Biochemist: The starting design is a 67-residue minibinder against a DUF6265 domain-containing protein from Bacteroidota.

Target: MKLPFITLFLVAIITGIQAQNISKETTSNFEKLSWLTGTWNRTNVKPGRTAHERWEMAGKYEMKGYGISMKEKDTAFVEKIRLVIKDDHIWYVADVPENKEPVYFKLTTITADGFTCENPAHDFPKRIDYKLNGNKLTATISAGDKAMTYLFERK

Starting binder: MPEEISRSEFDALLADPDLRVNAEFRIRGALKFQAADGREYVYIGDRDEAIEAHGELLQKIREQQQQ

This is the structural model for those sequences.
């Protein structure tokens, strides 16, 4: 099936041919994540700090997220996050500028009001949970017995 | 395998004038870094504390470069 150099003109629009076949289950699961769009203000921050997480659609099956932390008037930290479909799975992709590579967490549980994503090879976290309750959002990062919880309200 | 350190252990490492940092890394929710001798450390704390610790680590690196 793969003739690497000569056949590619008919198939080469798709240098990643396998990425075209996304199951109905995966697209249906991705659609359950639409509640995440918008801006979520942190409510459990230290005095003098604010933080928010903003999500927007970047394509039919791609969302871009930004985690922004502020100290007084200055931006203290920015984290780029994505939800994408790759190889018929949904991935939570954390991209911090100081890292050489993004970190991929596979979504392993998806419901109408939350998701879990995991990367067992990662030091910490190995697991990230998002849970919606009305206009409140809880994000929990964990590995083993250690967990950190971030609380948000929809702006 | 990185050595997990507390906030007080992180502070002690940074106060050591002989510690030199070759590189630093951040992992979502944690701060990981490498000393010049190749030892790796990871600090796992709340996000605001990890962000503060990251800024302090960058300051240490800048001070090393001024000497």
């Amino acid at each position: 099936m793969k003739l690497p150099f000569i056949t590619l003109f008919l198939v080469a629009i798709i240098t990643g041919i396998q990425a075209q076949n996304i199951s109905k289950e995966t697209t249906s699961n991705f659609e359950k994540l639409s509640w995440l769009t918008g801006t979520w203000n942190r409510t459990n921050v230290k005095p003098g700090r604010t933080a928010h997480e903003r999500w927007e659609m970047a394509g039919k099956y791609e969302m871009k997220g930004y985690g922004i932390s502020m100290k007084e008037k200055d931006t203290a930290f920015v984290e780029k996050i994505r939800l994408v479909i790759k190889d018929d799975h949904i991935w939570y992709v954390a991209d911090v500028p100081e890292n050489k590579e993004p970190v991929y967490f596979k979504l392993t549980t998806i419901t109408a009001d939350g998701f879990t994503c995991e990367n067992p090879a990662h030091d910490f976290p190995k697991r990230i949970d998002y849970k919606l309750n009305g206009n409140k959002l809880t994000a929990t990062i964990s590995a083993g017995d250690k967990a950190m919880t971030y609380l948000f309200e929809r702006k | 395998m990185p050595e997990e350190i507390s906030r007080s252990e992180f502070d002690a490492l940074l106060a050591d004038p002989d510690l030199r940092v070759n590189a630093e890394f951040r992992i979502r929710g944690a701060l990981k870094f490498q000393a010049a001798d190749g030892r790796e450390y990871v600090y796992i704390g709340d996000r605001d504390e990890a962000i503060e610790a990251h800024g302090e680590l960058l300051q240490k690196i800048r001070e090393q470069q001024q000497q």

How does it sit?

Structural biologist: All structures and binding effects here are computed, not measured. The binder lies across the target's strands and adjoining loops. Its A30 and I44 touch target F124, and its I51 meets target F77. Binder R28, K32, E49 and E52 form salt bridges with target E53/E79, D123, K46 and R49, respectively. This design is our reference until a mutant improves on it.

Biochemist: What does E49Y do in helix 2?

Structural biologist: Predicted affinity decreases. Tyrosine cannot replace glutamate's salt bridge to target K46, which may explain the loss, though the mutant's placement is uncertain.

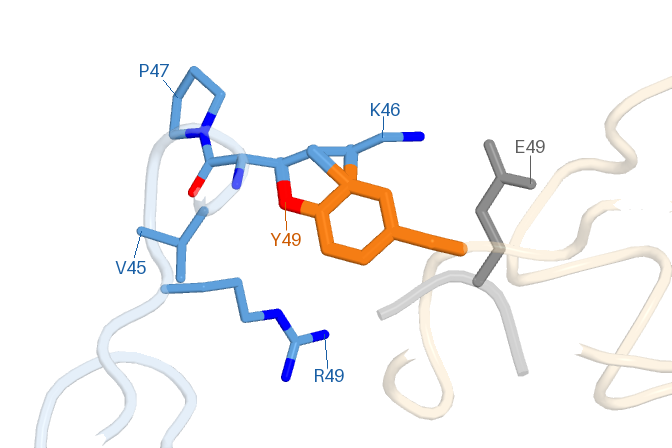
E49Y near target K46 and R49, with the old side chain gray, the new one orange and target residues blue. The close-ups each come from a single predicted structure, whose polar contacts are dashed; a bond that most other predictions lack is treated as absent in the text.

Biochemist: And loop substitutions R26L and R28Y, with I51L and E52W in helix 2?

Structural biologist: Predicted affinity is about the same, so the reference stays. Binder Y28 trades salt bridges for packing against target E79, P125, I128 and I141, while W52 leaves target R49 for K71. Binder L26 and L51 largely preserve the old contacts. Gains and losses may cancel.

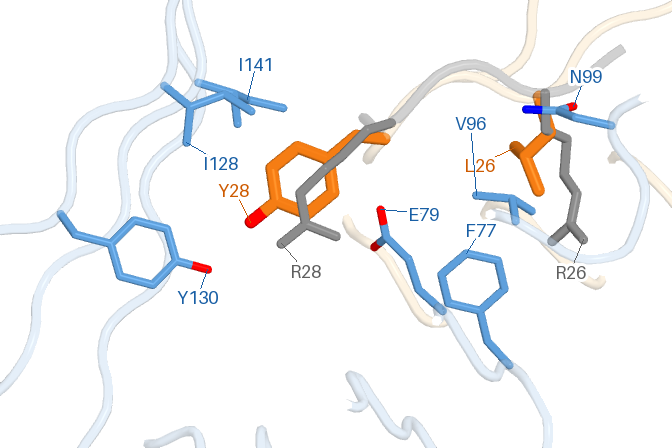
R28Y and R26L with target E79, V96, I128 and I141.

Biochemist: What about I44V in strand 3, with E49R?

Structural biologist: This mutant is predicted to bind worse and cannot be placed reliably. Arginine puts a positive charge where glutamate pairs with target K46, a plausible penalty, but the valine's effect isn't separable.

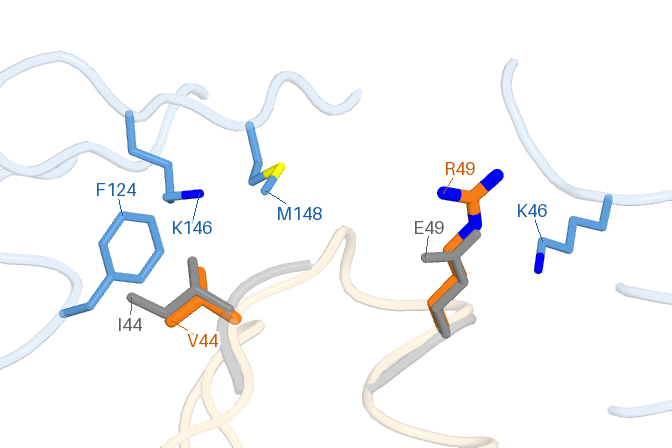
I44V and E49R laid onto the earlier design's pose, beside target K46, F124 and M148.

Biochemist: E24Y, in strand 1?

Structural biologist: It is predicted to bind more weakly. Binder E24 only grazes target E98, and the tyrosine's position is unclear, so the contacts don't explain this.

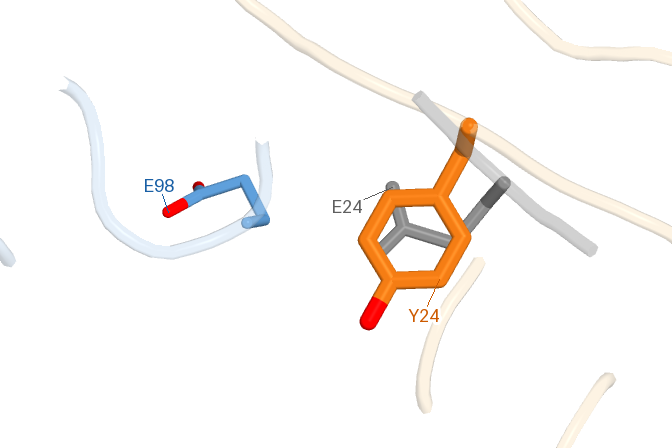
E24Y beside target E98.

Biochemist: How do R28L and I51A fare?

Structural biologist: Predicted affinity increases, and this becomes the reference. Binder L28 gives up arginine's salt bridges and its hydrogen bond to target Y92, settling against target I128 and I141. That nonpolar patch probably suits leucine, though neither substitution is isolated. Binder A51 still reaches target F77, while D46 and D48 gain salt bridges to target R42 and R49.

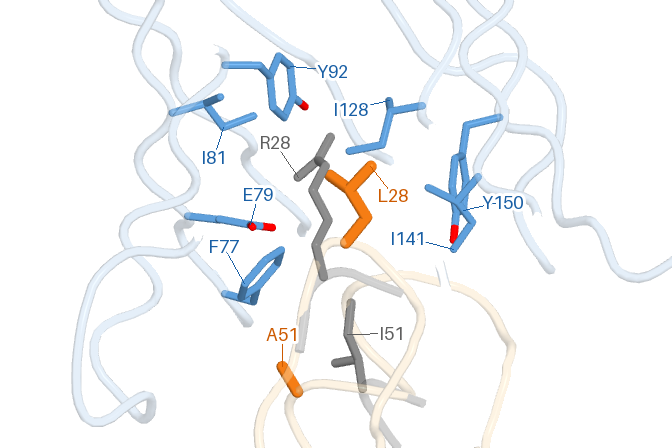
R28L and I51A with target F77, Y92, I128 and I141.

Biochemist: What about V42F in strand 3?

Structural biologist: It is predicted to destabilize the complex. Valine scarcely reaches target F124, whereas phenylalanine rests against it. The added contact doesn't explain the loss; perhaps the ring is too bulky here.

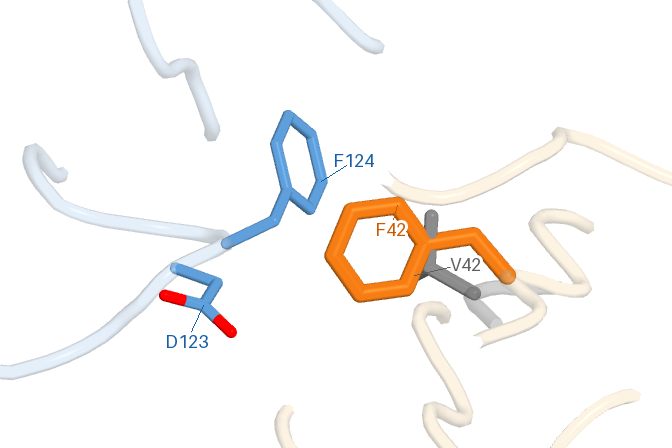
V42F beside target D123 and F124.

Biochemist: And L28I with I44Y?

Structural biologist: The pair is predicted to bind worse. Binder I28 keeps target I141 but exchanges I128 for Y150. Binder Y44 retains target F124 and M148 and adds K146. Either the altered branching or the larger ring could be responsible.

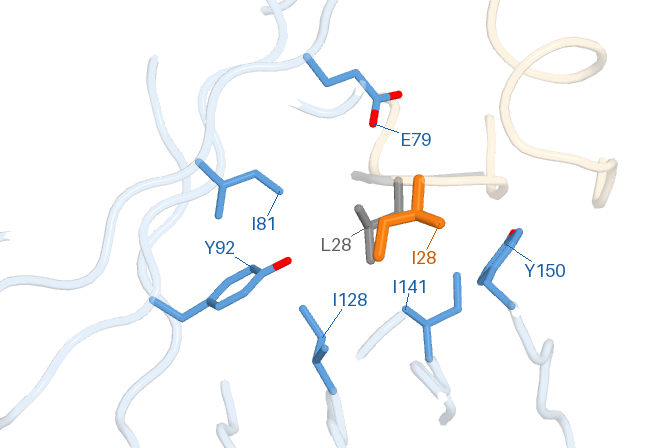
L28I among target I128, I141 and Y150.

Biochemist: What happens with N22A in strand 1, K32G in strand 2, L28R and A51I?

Structural biologist: Predicted affinity decreases sharply, and no dependable arrangement emerges. This undoes the favorable pair at 28 and 51 and removes the lysine that bridges to target D123. Glycine may also loosen the strand. Binder N22 has no persistent contact to lose.

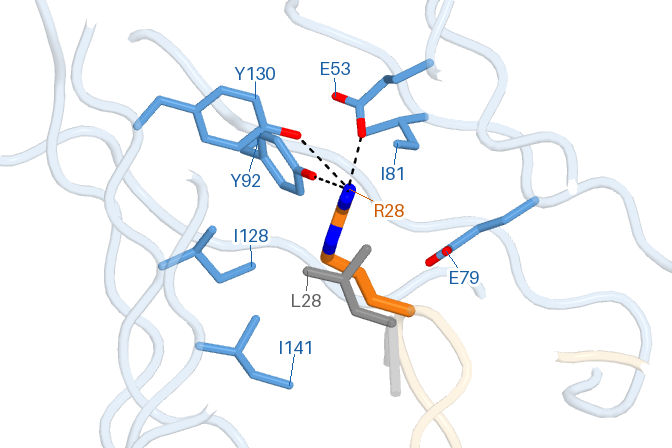
L28R among target E53, E79, I128 and I141.

Biochemist: A30F, in strand 2?

Structural biologist: The mutant is predicted to bind more weakly. Phenylalanine keeps target F124 and adds D123, but binder G29 and G45 lose backbone hydrogen bonds to target Y150. The ring may wedge the surfaces apart.

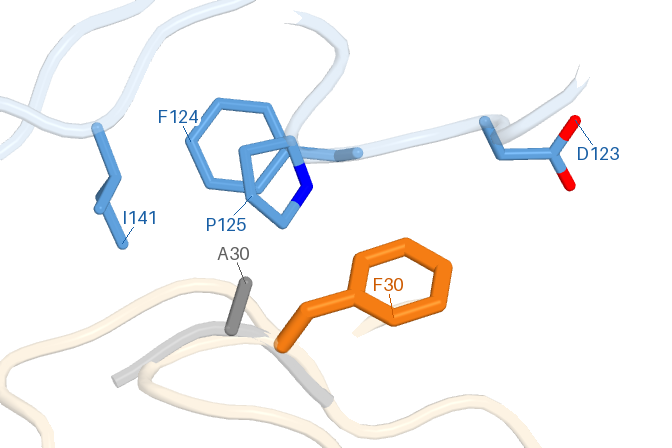
A30F near target D123, F124 and P125.

Biochemist: F25L, in strand 1?

Structural biologist: It is predicted to bind more tightly and is carried forward. Phenylalanine lies against target H122, whereas leucine meets N99 and V103. The smaller, more flexible side chain seems to fit this surface better.

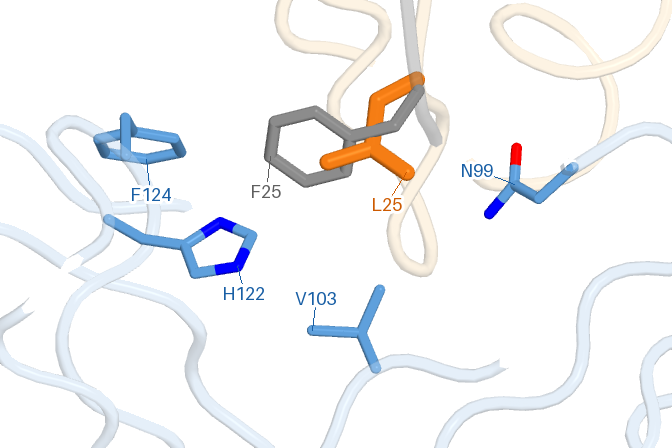
F25L with target N99, V103 and H122.

Biochemist: How about R26Q with E52L?

Structural biologist: They are predicted to destabilize the complex greatly. In this reference, binder R26 forms salt bridges with target E79 and E98, and binder E52 with target R49. Glutamine keeps only the contact with target V96 and the backbone hydrogen bond to N99, and leucine finds no lasting partner. Losing these bridges with little new packing in return may be the cost.

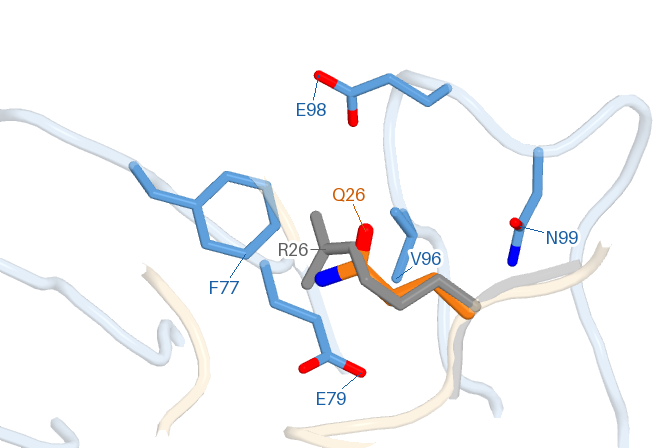
R26Q near target E79, V96, E98 and N99.

Biochemist: What of E4Q in the N-terminal loop, N22V and A23E in strand 1, and E40N in strand 3?

Structural biologist: Together they are predicted to stabilize the complex, and all four enter the reference. E40N removes a negative charge near target D123, possibly easing repulsion. E4Q gives up a salt bridge to target K146, and positions 22 and 23 have no consistent contacts before or after. No single substitution can take the credit.

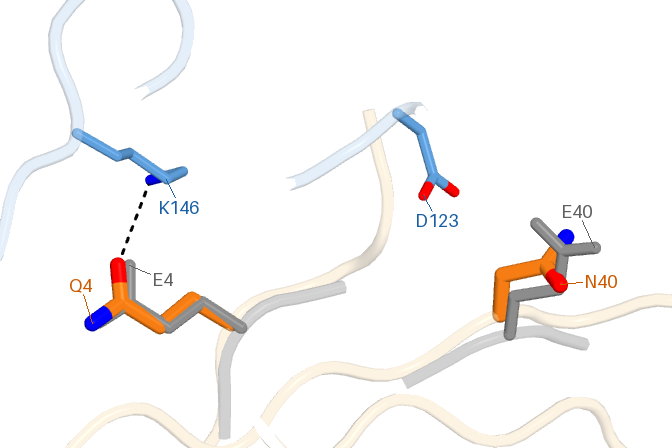
E4Q and E40N with target K146 and D123.

Biochemist: And E24A, R26P and I44V, with D48E in helix 2?

Structural biologist: This mutant is predicted to bind better and becomes the reference. The binder shifts, and the backbone hydrogen bond to target N99 now comes from position 24 rather than 26. Binder P26 loses the bridge to target E98 but lies against E79 and V96, perhaps stiffening its own loop. Binder V44 keeps target F124 and swaps M148 for K146. The longer E48 moves its salt bridge from target R49 to R42 and hydrogen bonds to S69. Any of these could contribute.

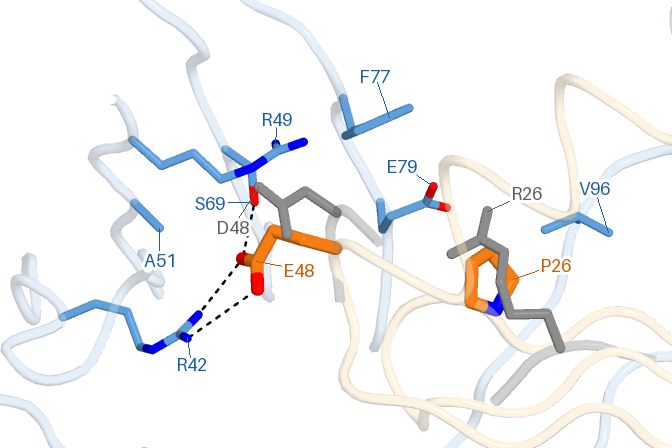
D48E and R26P with target R42, R49, S69, E79 and V96.

Biochemist: What does R47I do in helix 2?

Structural biologist: Predicted affinity decreases. Isoleucine preserves the packing and backbone hydrogen bond with target Y150 but loses the salt bridge to E53. That pairing apparently outweighs arginine's closeness to the target's positive R42.

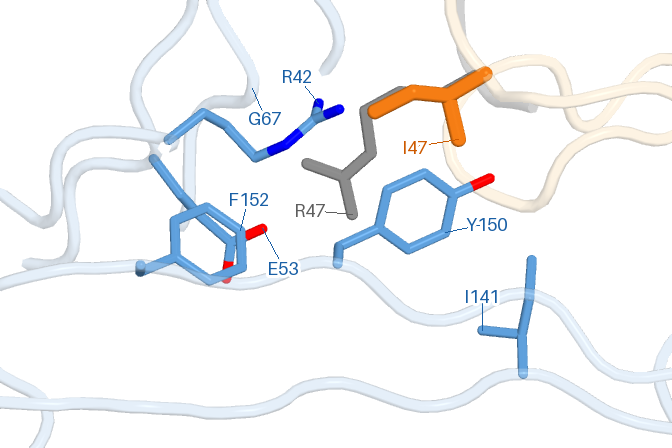
R47I near target R42, E53 and Y150.

Biochemist: And D46N, in the loop before that helix?

Structural biologist: Predicted binding is essentially unchanged, so the reference keeps aspartate. Both side chains rest on target Y150, suggesting that the charge matters little in this pose.

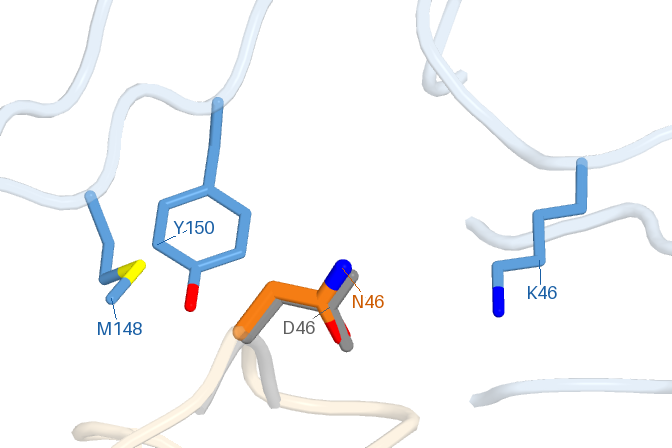
D46N beside target K46, M148 and Y150.

Biochemist: What about E23R, A24V, L28Q and V44A?

Structural biologist: The mutant is predicted to bind far more weakly, and its pose shifts. Binder L28 nestles among target A94, F105, P125, I128 and I141. Glutamine keeps only I141 of these and hydrogen bonds to E53, Y92 and Y130, which may not repay burying a polar group. Binder R23 loses glutamate's contacts with target V103 and H122, and A44 leaves target F124 and K146 for M148. Binder V24 retains the backbone bond to target N99. The blame may be shared.

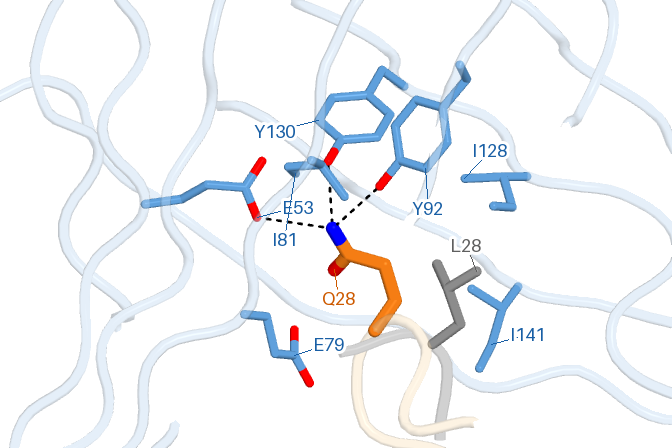
L28Q among target E53, Y92, Y130 and I141.

Biochemist: Which design comes out best overall?

Structural biologist: The one carrying E4Q, N22V, A23E, E24A, F25L, R26P, R28L, E40N, I44V, D48E and I51A. It is predicted to bind far better than the start, with a confidently modelled interface.

Its sequence: MPEQISRSEFDALLADPDLRVVEALPILGALKFQAADGRNYVYVGDREEAAEAHGELLQKIREQQQQ

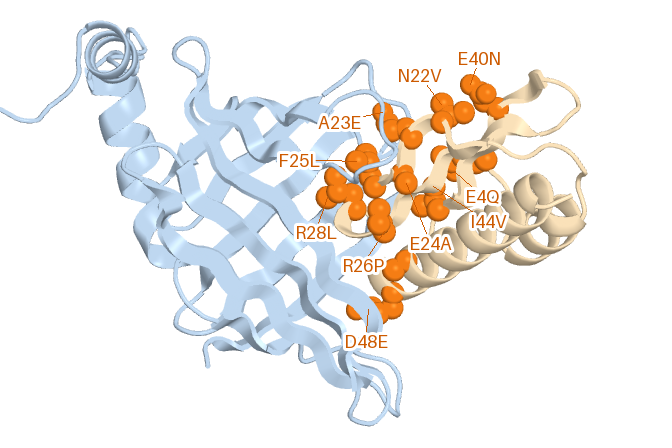
The whole final complex, with the target pale blue, the binder pale orange and side chains that differ from the start as orange spheres.

Biochemist: So what does this target want from a binder?

Structural biologist: The predictions favor a nonpolar center of modest-sized side chains: binder L25 on target V103, P26 on V96, I27 on I81, and L28 in the patch around F105, I128 and I141. Small binder residues A30 and V44 cover target F124, and A51 meets F77. Around that center, they favor complementary charges, with binder K32, R47, E48, E49 and E52 facing target D123, E53, R42, K46 and R49, respectively. Single substitutions support L25, A30, R47 and E49; the others rest on grouped changes or contacts alone.

The predictions argue against aromatic rings at binder positions 24, 25, 30 and 42, and against removing the charges at 47 and 49. More tentatively, they disfavor arginine or glutamine at 28 and an acid at 40.